# Editing a minibinder against a MarR family regulator

The target is a transcriptional regulator of the MarR family, a group of DNA-binding proteins. The site is a mostly helical surface where prolines and leucines lie among charged and polar side chains.

Target sequence: MHSTQSPKSANTAGASRRSPPDWLQLDQQLCFALYASSLAMTKLYKPLLAPLGLTYPQYLVMLVLWEQDGISVSALGQRLSLDSGTLTPLLKRLEAAALISRQRAKDDERRVDIGLTPAGKALRAQAKSIPHELACASACSLEEISSLTKRLHALRLELSKAQASD

Starting binder, 63 residues: GLSRKEQKKELRRIMDPIFDEMNKIFDELGDDIDEDDEDLEAYQEALDNYVLFKMRFNYWMSL

The predicted pose of the binder on its target:
Amino acid sequence: MHSTQSPKSANTAGASRRSPPDWLQLDQQLCFALYASSLAMTKLYKPLLAPLGLTYPQYLVMLVLWEQDGISVSALGQRLSLDSGTLTPLLKRLEAAALISRQRAKDDERRVDIGLTPAGKALRAQAKSIPHELACASACSLEEISSLTKRLHALRLELSKAQASD
Amino acid sequence: GLSRKEQKKELRRIMDPIFDEMNKIFDELGDDIDEDDEDLEAYQEALDNYVLFKMRFNYWMSL
């Protein structure tokens, strides 16, 4: 059914039958849209990461290690918002794949440091295609992805301000 | 009603023992799974979902 909008004039008799969106519809819920998009994005990464032998959380760990080889488990956890107990089984999988090594520090038995193996270092070159492949698979340009990322960062900052006011 | 800070504290009190047990289960089960185990793919999928959930939970708690 078409809108009965007639002239563009604001004074066209207020006969407009437009009503505000029903904000209690699921399709109007930003929180659900973000949730569903996050799940879809993770699923999209799966075929892209399979040739590298990585799952998505493993890929996130490798991204940090490619920036900071030799990082401690505690510092890696700070980067990923994870505790060491949650990280340990994930890191064991990467170690079993021969991509990383874990070594207990000689001067602090509580600290475990994580190093890239030669295979783990070499894998970075294969991963360089992932951002472009993601853009192609999502039907988004890299510019669109960058713009969306910036808007999501801005939204996150505003939501953080709202939480701090409690 | 409880303040937001008090609600988060109560949620951590409830959830932290559960997370400790889940960490233990994934660690112990992972030690029993070989690289050619038929259950490896299912284990990794479950672990990955748990890790992603923990990232979300921890982010929310930091707000």

All structures and outcomes here are model predictions, and none comes from an experiment. Each candidate is compared with the template, the best design up to that point. The binder has two helices joined by a loop. Target residues are marked as such, and all others are the binder's.

## Candidate 1

The edits are aspartate in place of Asn23, glutamate in place of Gln44 and serine in place of Asp48. Asn23 hydrogen-bonds to target Asp83 and Thr86, Gln44 to target Gln58, and Asp48 to target Thr55.

The predicted effect on binding is positive, and this becomes the template. Glu44 keeps its hydrogen bond and adds a salt bridge to target Arg93. Asp23 also bonds to the backbone of target Thr86, while Ser48 gives up its hydrogen bond. The gains probably outweigh repulsion between Asp23 and target Asp83.

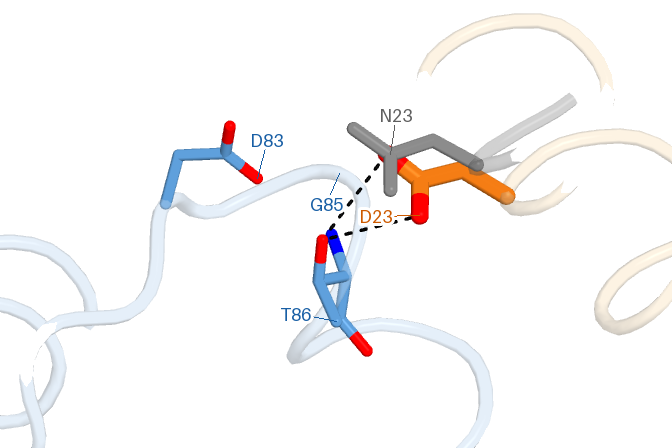
Aspartate (orange) in place of Asn23 (gray), with target Asp83, Gly85 and Thr86 (blue). Throughout, dashed lines are the polar contacts of just the one model drawn; only those that persist from model to model count as bonds in the text.

## Candidate 2

This candidate has tryptophan in place of Asp31, phenylalanine in place of Tyr43, methionine in place of Val51 and arginine in place of Tyr59. Asp31 pairs with target Lys92, Tyr43 rests on target Arg93, Val51 sits against target Pro57 and Leu82, and Tyr59 grazes target Arg156.

With these edits, predicted affinity falls sharply. No reliable binding arrangement emerges. A lost salt bridge and crowding at position 51 are both possible causes.

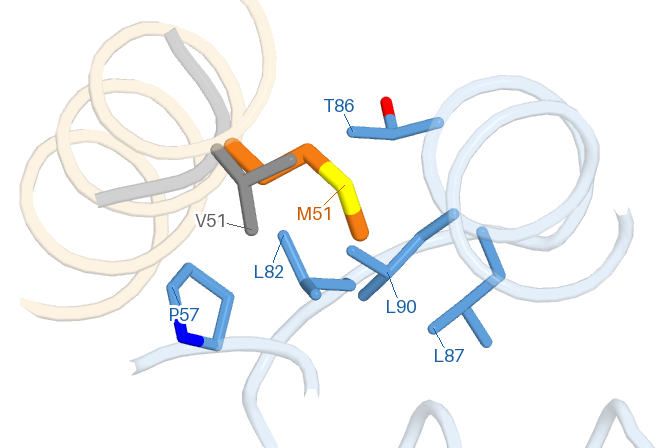
Methionine in place of Val51, overlaid on the template's pose, with target Pro57, Leu82 and Leu90.

## Candidate 3

The edits are alanine in place of Lys9, leucine in place of Ile25 and leucine in place of Glu35. Only Glu35, in the loop, has a steady partner, target Arg93.

The modelled interface is less stable. None of the new residues holds a contact, and Leu47 and Tyr50 slip off target Leu90 and Thr86. Losing that packing along with the salt bridge may account for the decline.

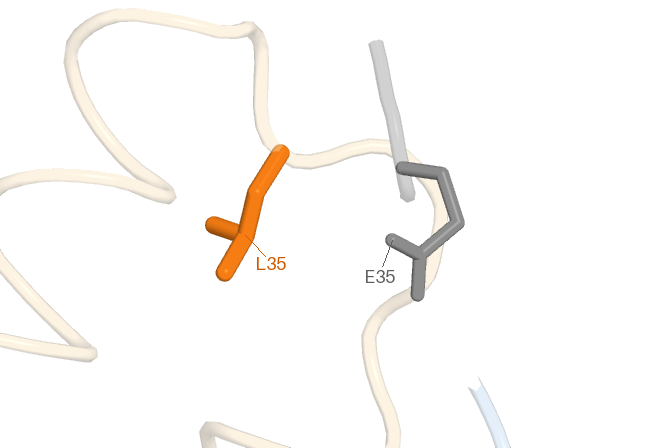
Leucine in place of Glu35, with the old binder overlaid on the new pose and no target residue close enough to draw.

## Candidate 4

Here the binder takes leucine in place of Phe26, glutamine in place of Glu35 and aspartate in place of Glu45. Phe26 lies against target Pro89, and the glutamates pair with target Arg93 and Lys46, respectively.

The complex is predicted to form far less readily. Asp45 keeps its salt bridge, but Leu26 and Gln35 only brush the target. An aromatic ring probably covers the proline better than leucine can.

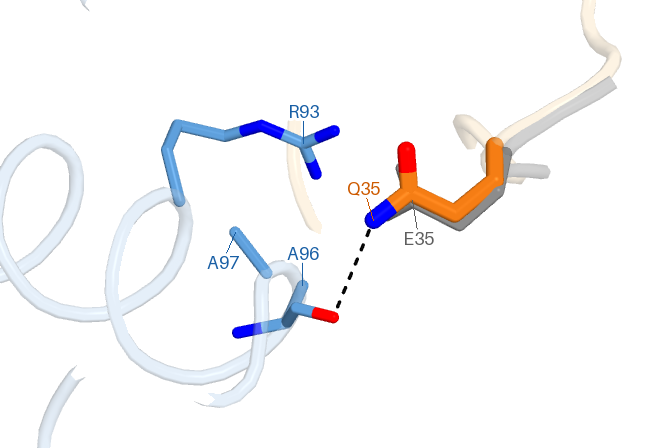
Glutamine in place of Glu35, with target Arg93, Ala96 and Ala97.

## Candidate 5

The edits are methionine in place of Phe26, tryptophan in place of Asp27 and threonine in place of Glu44. The old residues meet target Pro89, Lys92 and Arg93, respectively.

The computed effect on binding is strongly negative, and the binder's position becomes uncertain. Removing acids that face the target's basic residues is a likely contributor.

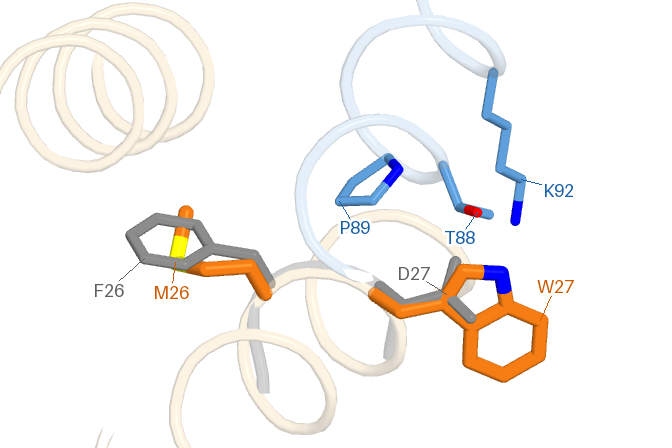
Tryptophan in place of Asp27 and methionine in place of Phe26, with target Thr88, Pro89 and Lys92.

## Candidate 6

This candidate has glutamate in place of Asp27, lysine in place of Leu47 and isoleucine in place of Leu52. Asp27 pairs with target Lys92, Leu47 covers target Pro89 and Leu90, and Leu52 meets target Tyr56 and Pro57.

Expected affinity drops steeply, with no dependable pose. Lysine is a natural suspect, since it brings charge to a nonpolar patch near target Arg93.

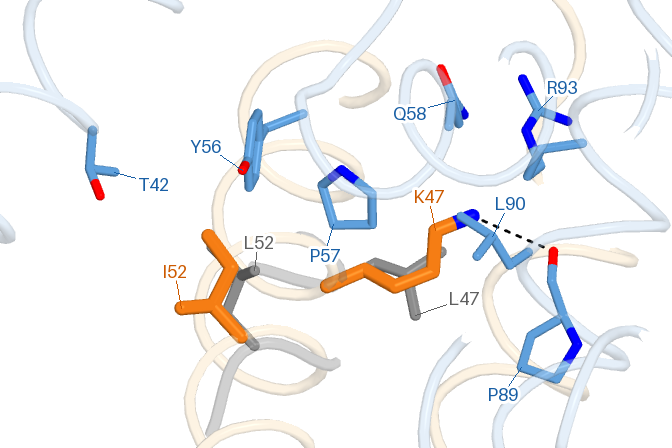
Lysine in place of Leu47 and isoleucine in place of Leu52, with target Tyr56, Pro57, Pro89, Leu90 and Arg93.

## Candidate 7

The edits are leucine in place of Asp27, glycine in place of Ser48, leucine in place of Val51 and phenylalanine in place of Leu63. Asp27 pairs with target Lys92, Ser48 and Val51 flank target Pro57, and Leu63 skims target Gln163.

The predicted interface is much less stable, and its geometry is unresolved. Leucine cannot replace the salt bridge, glycine may loosen the second helix, and position 51 may lack room.

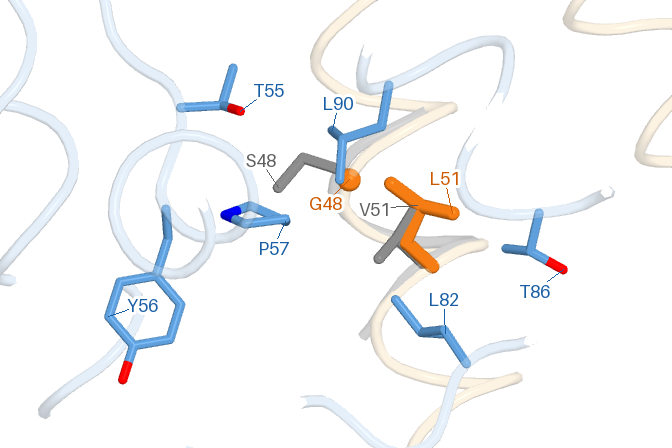
Leucine in place of Val51 and glycine in place of Ser48, overlaid on the template's pose, with target Thr55, Pro57 and Leu82.

## Candidate 8

The binder takes arginine in place of both Asp27 and Ser48, leucine in place of Tyr59 and serine in place of Leu63. The first two positions contact target Lys92 and target Thr55 and Pro57, respectively, while the others hardly reach the target.

The modelled complex forms far less readily and has no settled arrangement. Arg27 may repel target Lys92, and Arg48 may be too bulky.

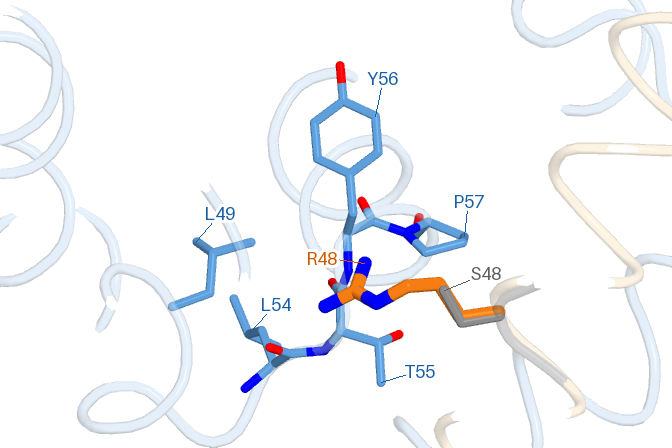
Arginine in place of Ser48, overlaid on the template's pose, with target Thr55, Tyr56 and Pro57.

## Candidate 9

The edits are asparagine in place of Asp23, tyrosine in place of Asp32, aspartate in place of Glu35 and tyrosine in place of Trp60. Asp23 bonds to target Thr86 and Glu35 pairs with target Arg93. The other two lack steady partners.

The predicted effect on binding is negative. Asp35 keeps the salt bridge, but Asn23 loses the bond to the backbone of target Thr86. Aspartate is probably the better acceptor for that backbone NH.

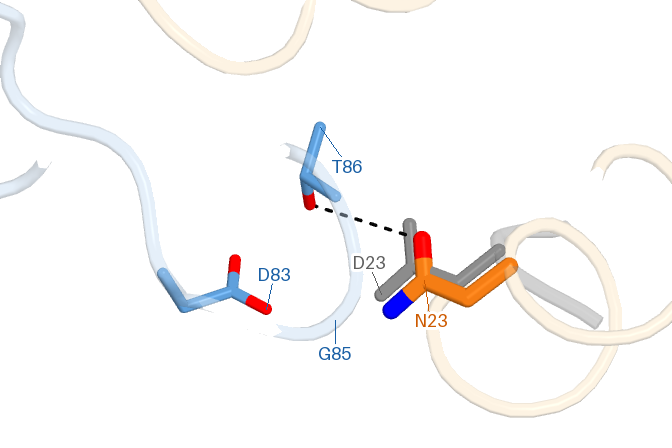
Asparagine in place of Asp23, with target Asp83, Gly85 and Thr86.

## Candidate 10

This candidate has aspartate in place of Glu45, glutamine in place of Tyr50 and glutamate in place of Tyr59. Glu45 pairs with target Lys46, Tyr50 leans on target Thr86, and Tyr59 grazes target Arg156.

Computed affinity falls a long way. Asp45 keeps its pairing and Glu59 gains bonds to target Ser81 and Arg156, but Gln50 holds no contact and Leu47 leaves target Leu90. Peripheral polar bonds apparently do not make up for central packing.

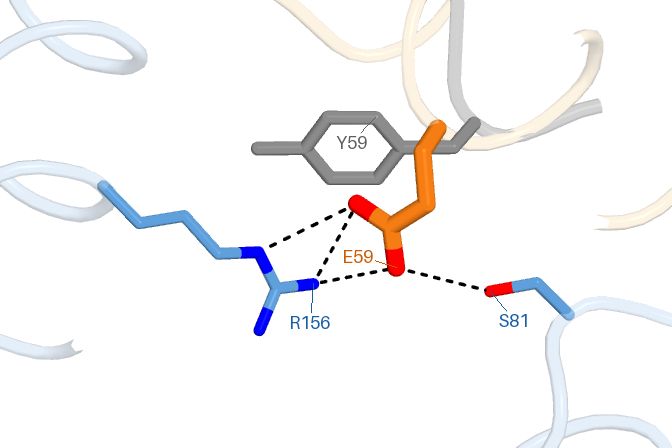
Glutamate in place of Tyr59, with target Ser81 and Arg156.

## Candidate 11

The edits are leucine in place of Glu35, arginine in place of Lys54, and isoleucine in place of both Met55 and Tyr59. Glu35 pairs with target Arg93, and Lys54 bonds to target Asp83 and Thr86. Met55 reaches target Leu60, Leu80 and Leu82, while Tyr59 grazes target Arg156.

The modelled interface is more stable, making this the new template. Arg54 keeps lysine's polar bonds, and Asp23 no longer sits close to target Asp83, which may ease repulsion. Otherwise the contacts explain little: Ile55 retains only target Leu82 and Leu35 has no steady partner. The Glu35 salt bridge is evidently dispensable here.

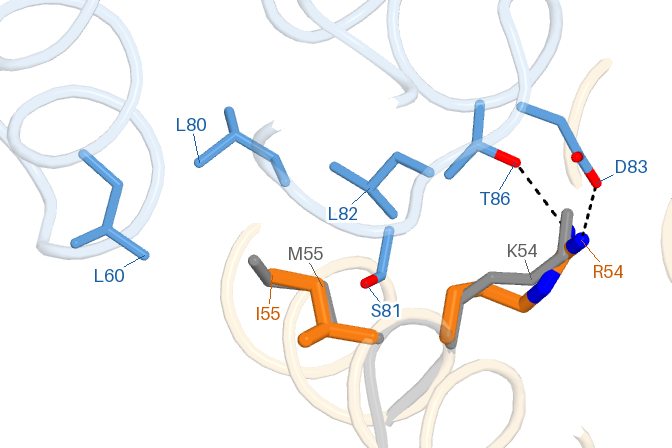
Arginine in place of Lys54 and isoleucine in place of Met55, with target Leu60, Leu80, Leu82, Asp83 and Thr86.

## Candidate 12

The binder takes asparagine in place of Asp23, aspartate in place of Ser48, lysine in place of Arg54 and phenylalanine in place of Trp60. Asp23 and Arg54 bond to target Thr86, Ser48 touches target Pro57, and Trp60 has no steady contact.

The complex is expected to form less readily. Lys54 matches arginine's contacts and Asp48 bonds to target Thr55. However, Asn23 again misses the backbone bond and Glu45 parts from target Lys46, and either loss could matter.

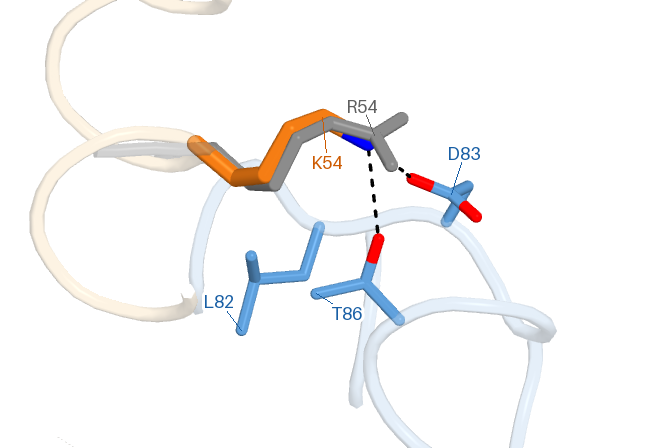
Lysine in place of Arg54, with target Leu82, Asp83 and Thr86.

## Candidate 13

The edits are methionine in place of Arg4, threonine in place of Asp23, glutamate in place of Phe26 and valine in place of Ile55. Arg4 skims target Gln163, and the others contact target Thr86, Pro89 and Leu82, respectively.

The predicted effect on binding is strongly negative, with no trustworthy pose. Exchanging a ring for a charge against the proline may be especially costly.

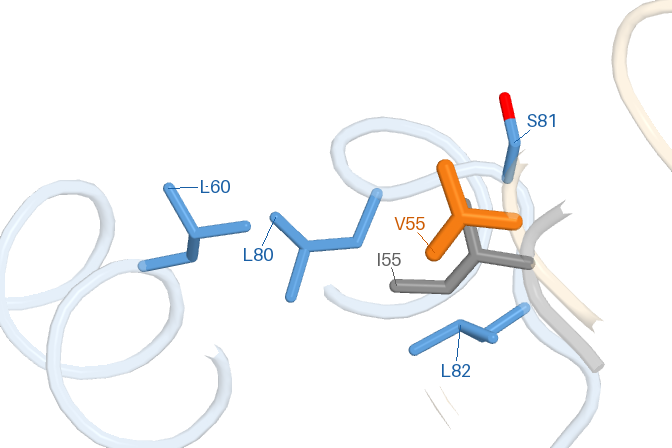
Valine in place of Ile55, with target Leu60, Leu80, Ser81 and Leu82.

## Candidate 14

This candidate has tyrosine in place of Asp23, isoleucine in place of Asp27, glutamate in place of Leu40 and serine in place of Ile55. The aspartates bond to target Thr86 and Lys92, Leu40 brushes target Arg93, and Ile55 meets target Leu82.

Modelled affinity falls sharply, and the binder cannot be placed reliably. The first helix probably suffers from losing both aspartate anchors.

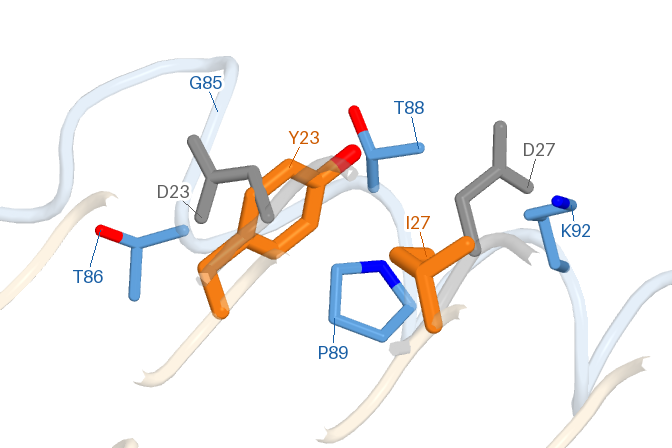
Tyrosine in place of Asp23 and isoleucine in place of Asp27, with target Gly85, Thr86, Pro89 and Lys92.

## Candidate 15

The edits are glycine in place of Asp27, alanine in place of Glu44 and tyrosine in place of Ile55. The acids pair with target Lys92 and Arg93, and Ile55 rests on target Leu82.

The computed interface is far less stable, with no clear docking position. The acids' charges are gone, and tyrosine may crowd the target's leucines.

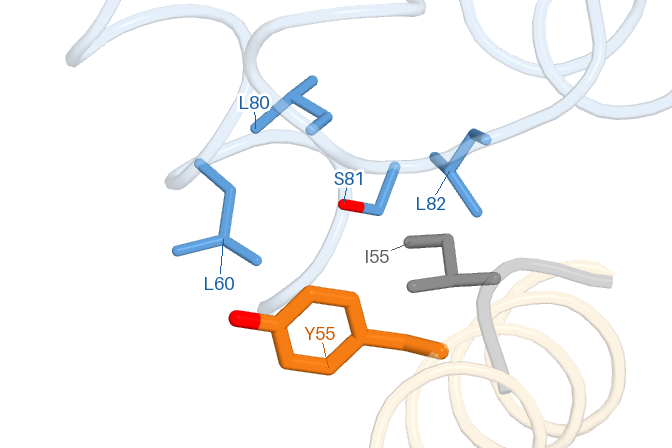
Tyrosine in place of Ile55, with target Leu60, Leu80 and Leu82.

## Candidate 16

The binder takes methionine in place of Arg4, alanine in place of Asp31, phenylalanine in place of Leu47 and isoleucine in place of Leu52. Arg4 skims target Gln163, Asp31 pairs with target Lys92, Leu47 covers target Pro89, and Leu52 meets target Tyr56 and Pro57.

The complex is predicted to form less readily. Ala31 loses the salt bridge and Ile52 loses target Pro57. Phe47 reaches target Leu90, but its bulk may disturb its neighbors, since Phe26 leaves target Pro89 and Glu44 leaves target Gln58.

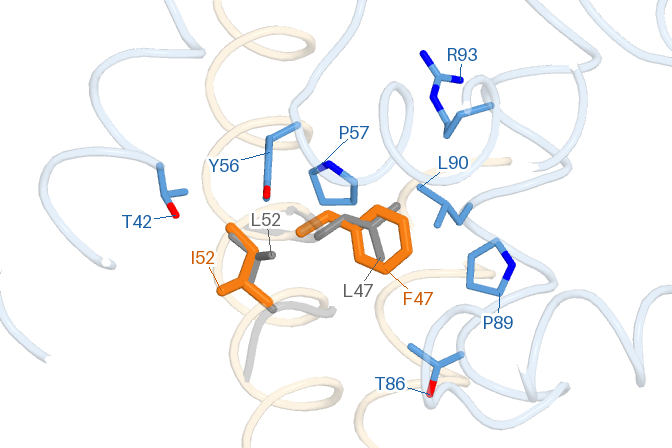
Phenylalanine in place of Leu47 and isoleucine in place of Leu52, with target Tyr56, Pro57, Pro89 and Leu90.

## Candidate 17

The edits are asparagine in place of Arg4, glutamate in place of Asp27 and tryptophan in place of Glu44. Arg4 skims target Gln163, Asp27 pairs with target Lys92, and Glu44 bonds to target Gln58 and Arg93.

The expected effect on binding is strongly negative. Glu27 preserves its salt bridge, whereas Trp44 only lies against target Arg93. The missing polar bonds at position 44 are the likeliest cause.

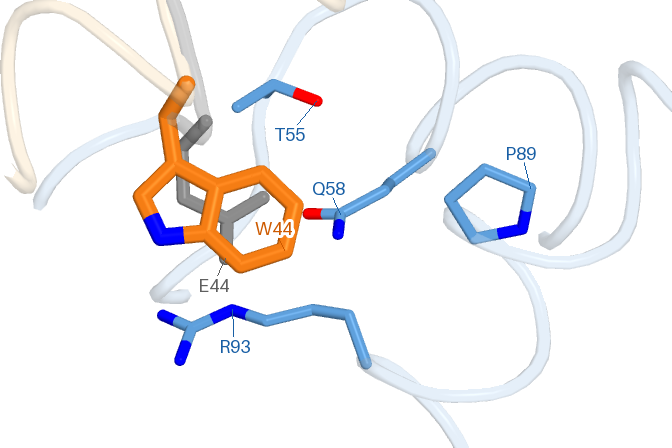
Tryptophan in place of Glu44, with target Gln58, Pro89 and Arg93.

## Candidate 18

This candidate has asparagine in place of Arg4, tryptophan in place of Glu45, serine in place of Ile55 and threonine in place of Leu63. Glu45 pairs with target Lys46, Ile55 rests on target Leu82, and the other two graze target Gln163.

Predicted affinity drops steeply. Trp45 finds no partner, though Glu41 takes over target Lys46. Ser55 bonds to the backbone of target Leu80 but probably offers the leucine patch too little nonpolar surface.

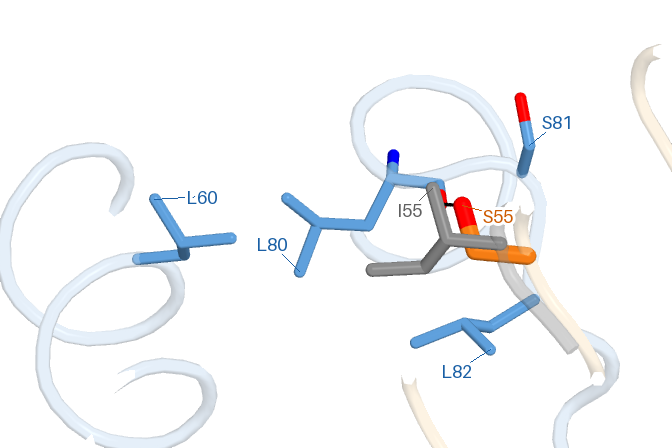
Serine in place of Ile55, with target Leu60, Leu80 and Leu82.

## Candidate 19

The edits are alanine in place of Arg12, proline in place of Asp34, serine in place of Leu40 and tyrosine in place of Phe57. Leu40 brushes target Arg93, and the rest have no steady contacts.

The modelled interface is more stable, and this becomes the template. Ser40 and the backbones of Gly30 and Ile33 now hydrogen-bond to target Arg93, while Leu35 settles on target Ala96. Proline may stiffen the loop while serine makes room for the arginine, though neither edit is tested alone.

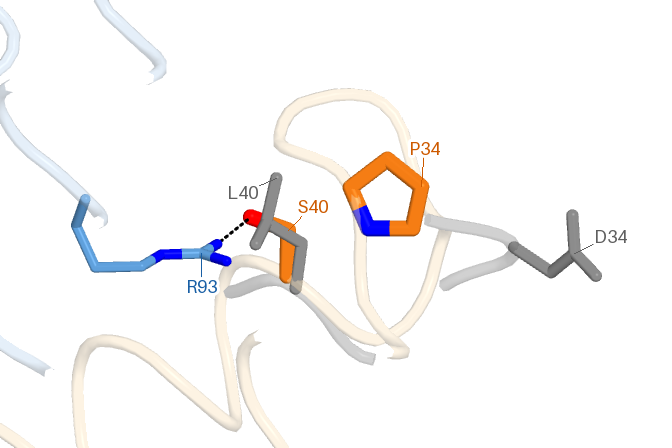
Serine in place of Leu40 and proline in place of Asp34, with target Arg93.

## The resulting design

Candidate 19 is the best overall and carries the edits of candidates 1, 11 and 19. It is predicted to bind far better than the starting binder, with a confidently modelled interface.

Final binder: GLSRKEQKKELARIMDPIFDEMDKIFDELGDDIPLDDEDSEAYEEALSNYVLFRIRYNIWMSL

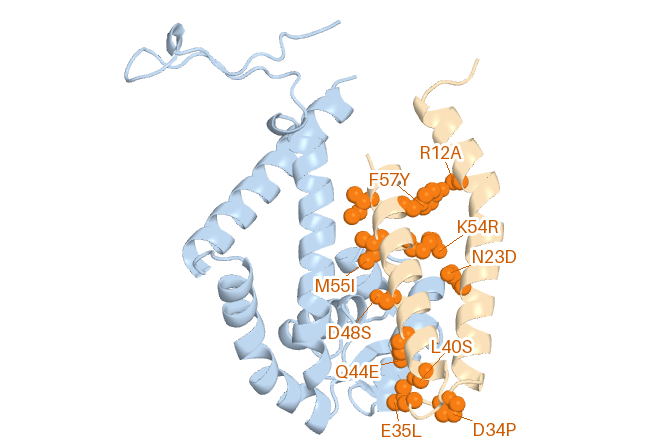
The final complex, with the target pale blue, the binder pale orange and side chains that differ from the start as orange spheres.

## What the target wants

Because edits come in groups, preferences at single positions are inferences. The predictions favor acids facing the target's basic residues: Asp27 and Asp31 at target Lys92, Glu44 at target Arg93, and Glu45 at target Lys46. Target Arg93 also suits a small polar residue at binder position 40 and nearby backbone oxygens. Asp23 is favored at target Thr86, with a basic residue at binder position 54 reaching target Asp83.

The favored packing puts Phe26 and Leu47 on target Pro89, Tyr50 on target Thr86, and Leu35 on target Ala96 and Ala97. Small Ser48 joins Val51 and Leu52 around target Pro57, and Ile55 meets target Leu82.

The predictions disfavor replacing Asp23, Asp27 or Glu44, losing the rings at binder positions 26 and 50, and putting charge on the nonpolar patches. They also weigh against enlarging Val51 and against a much smaller or bulkier side chain in place of Ile55.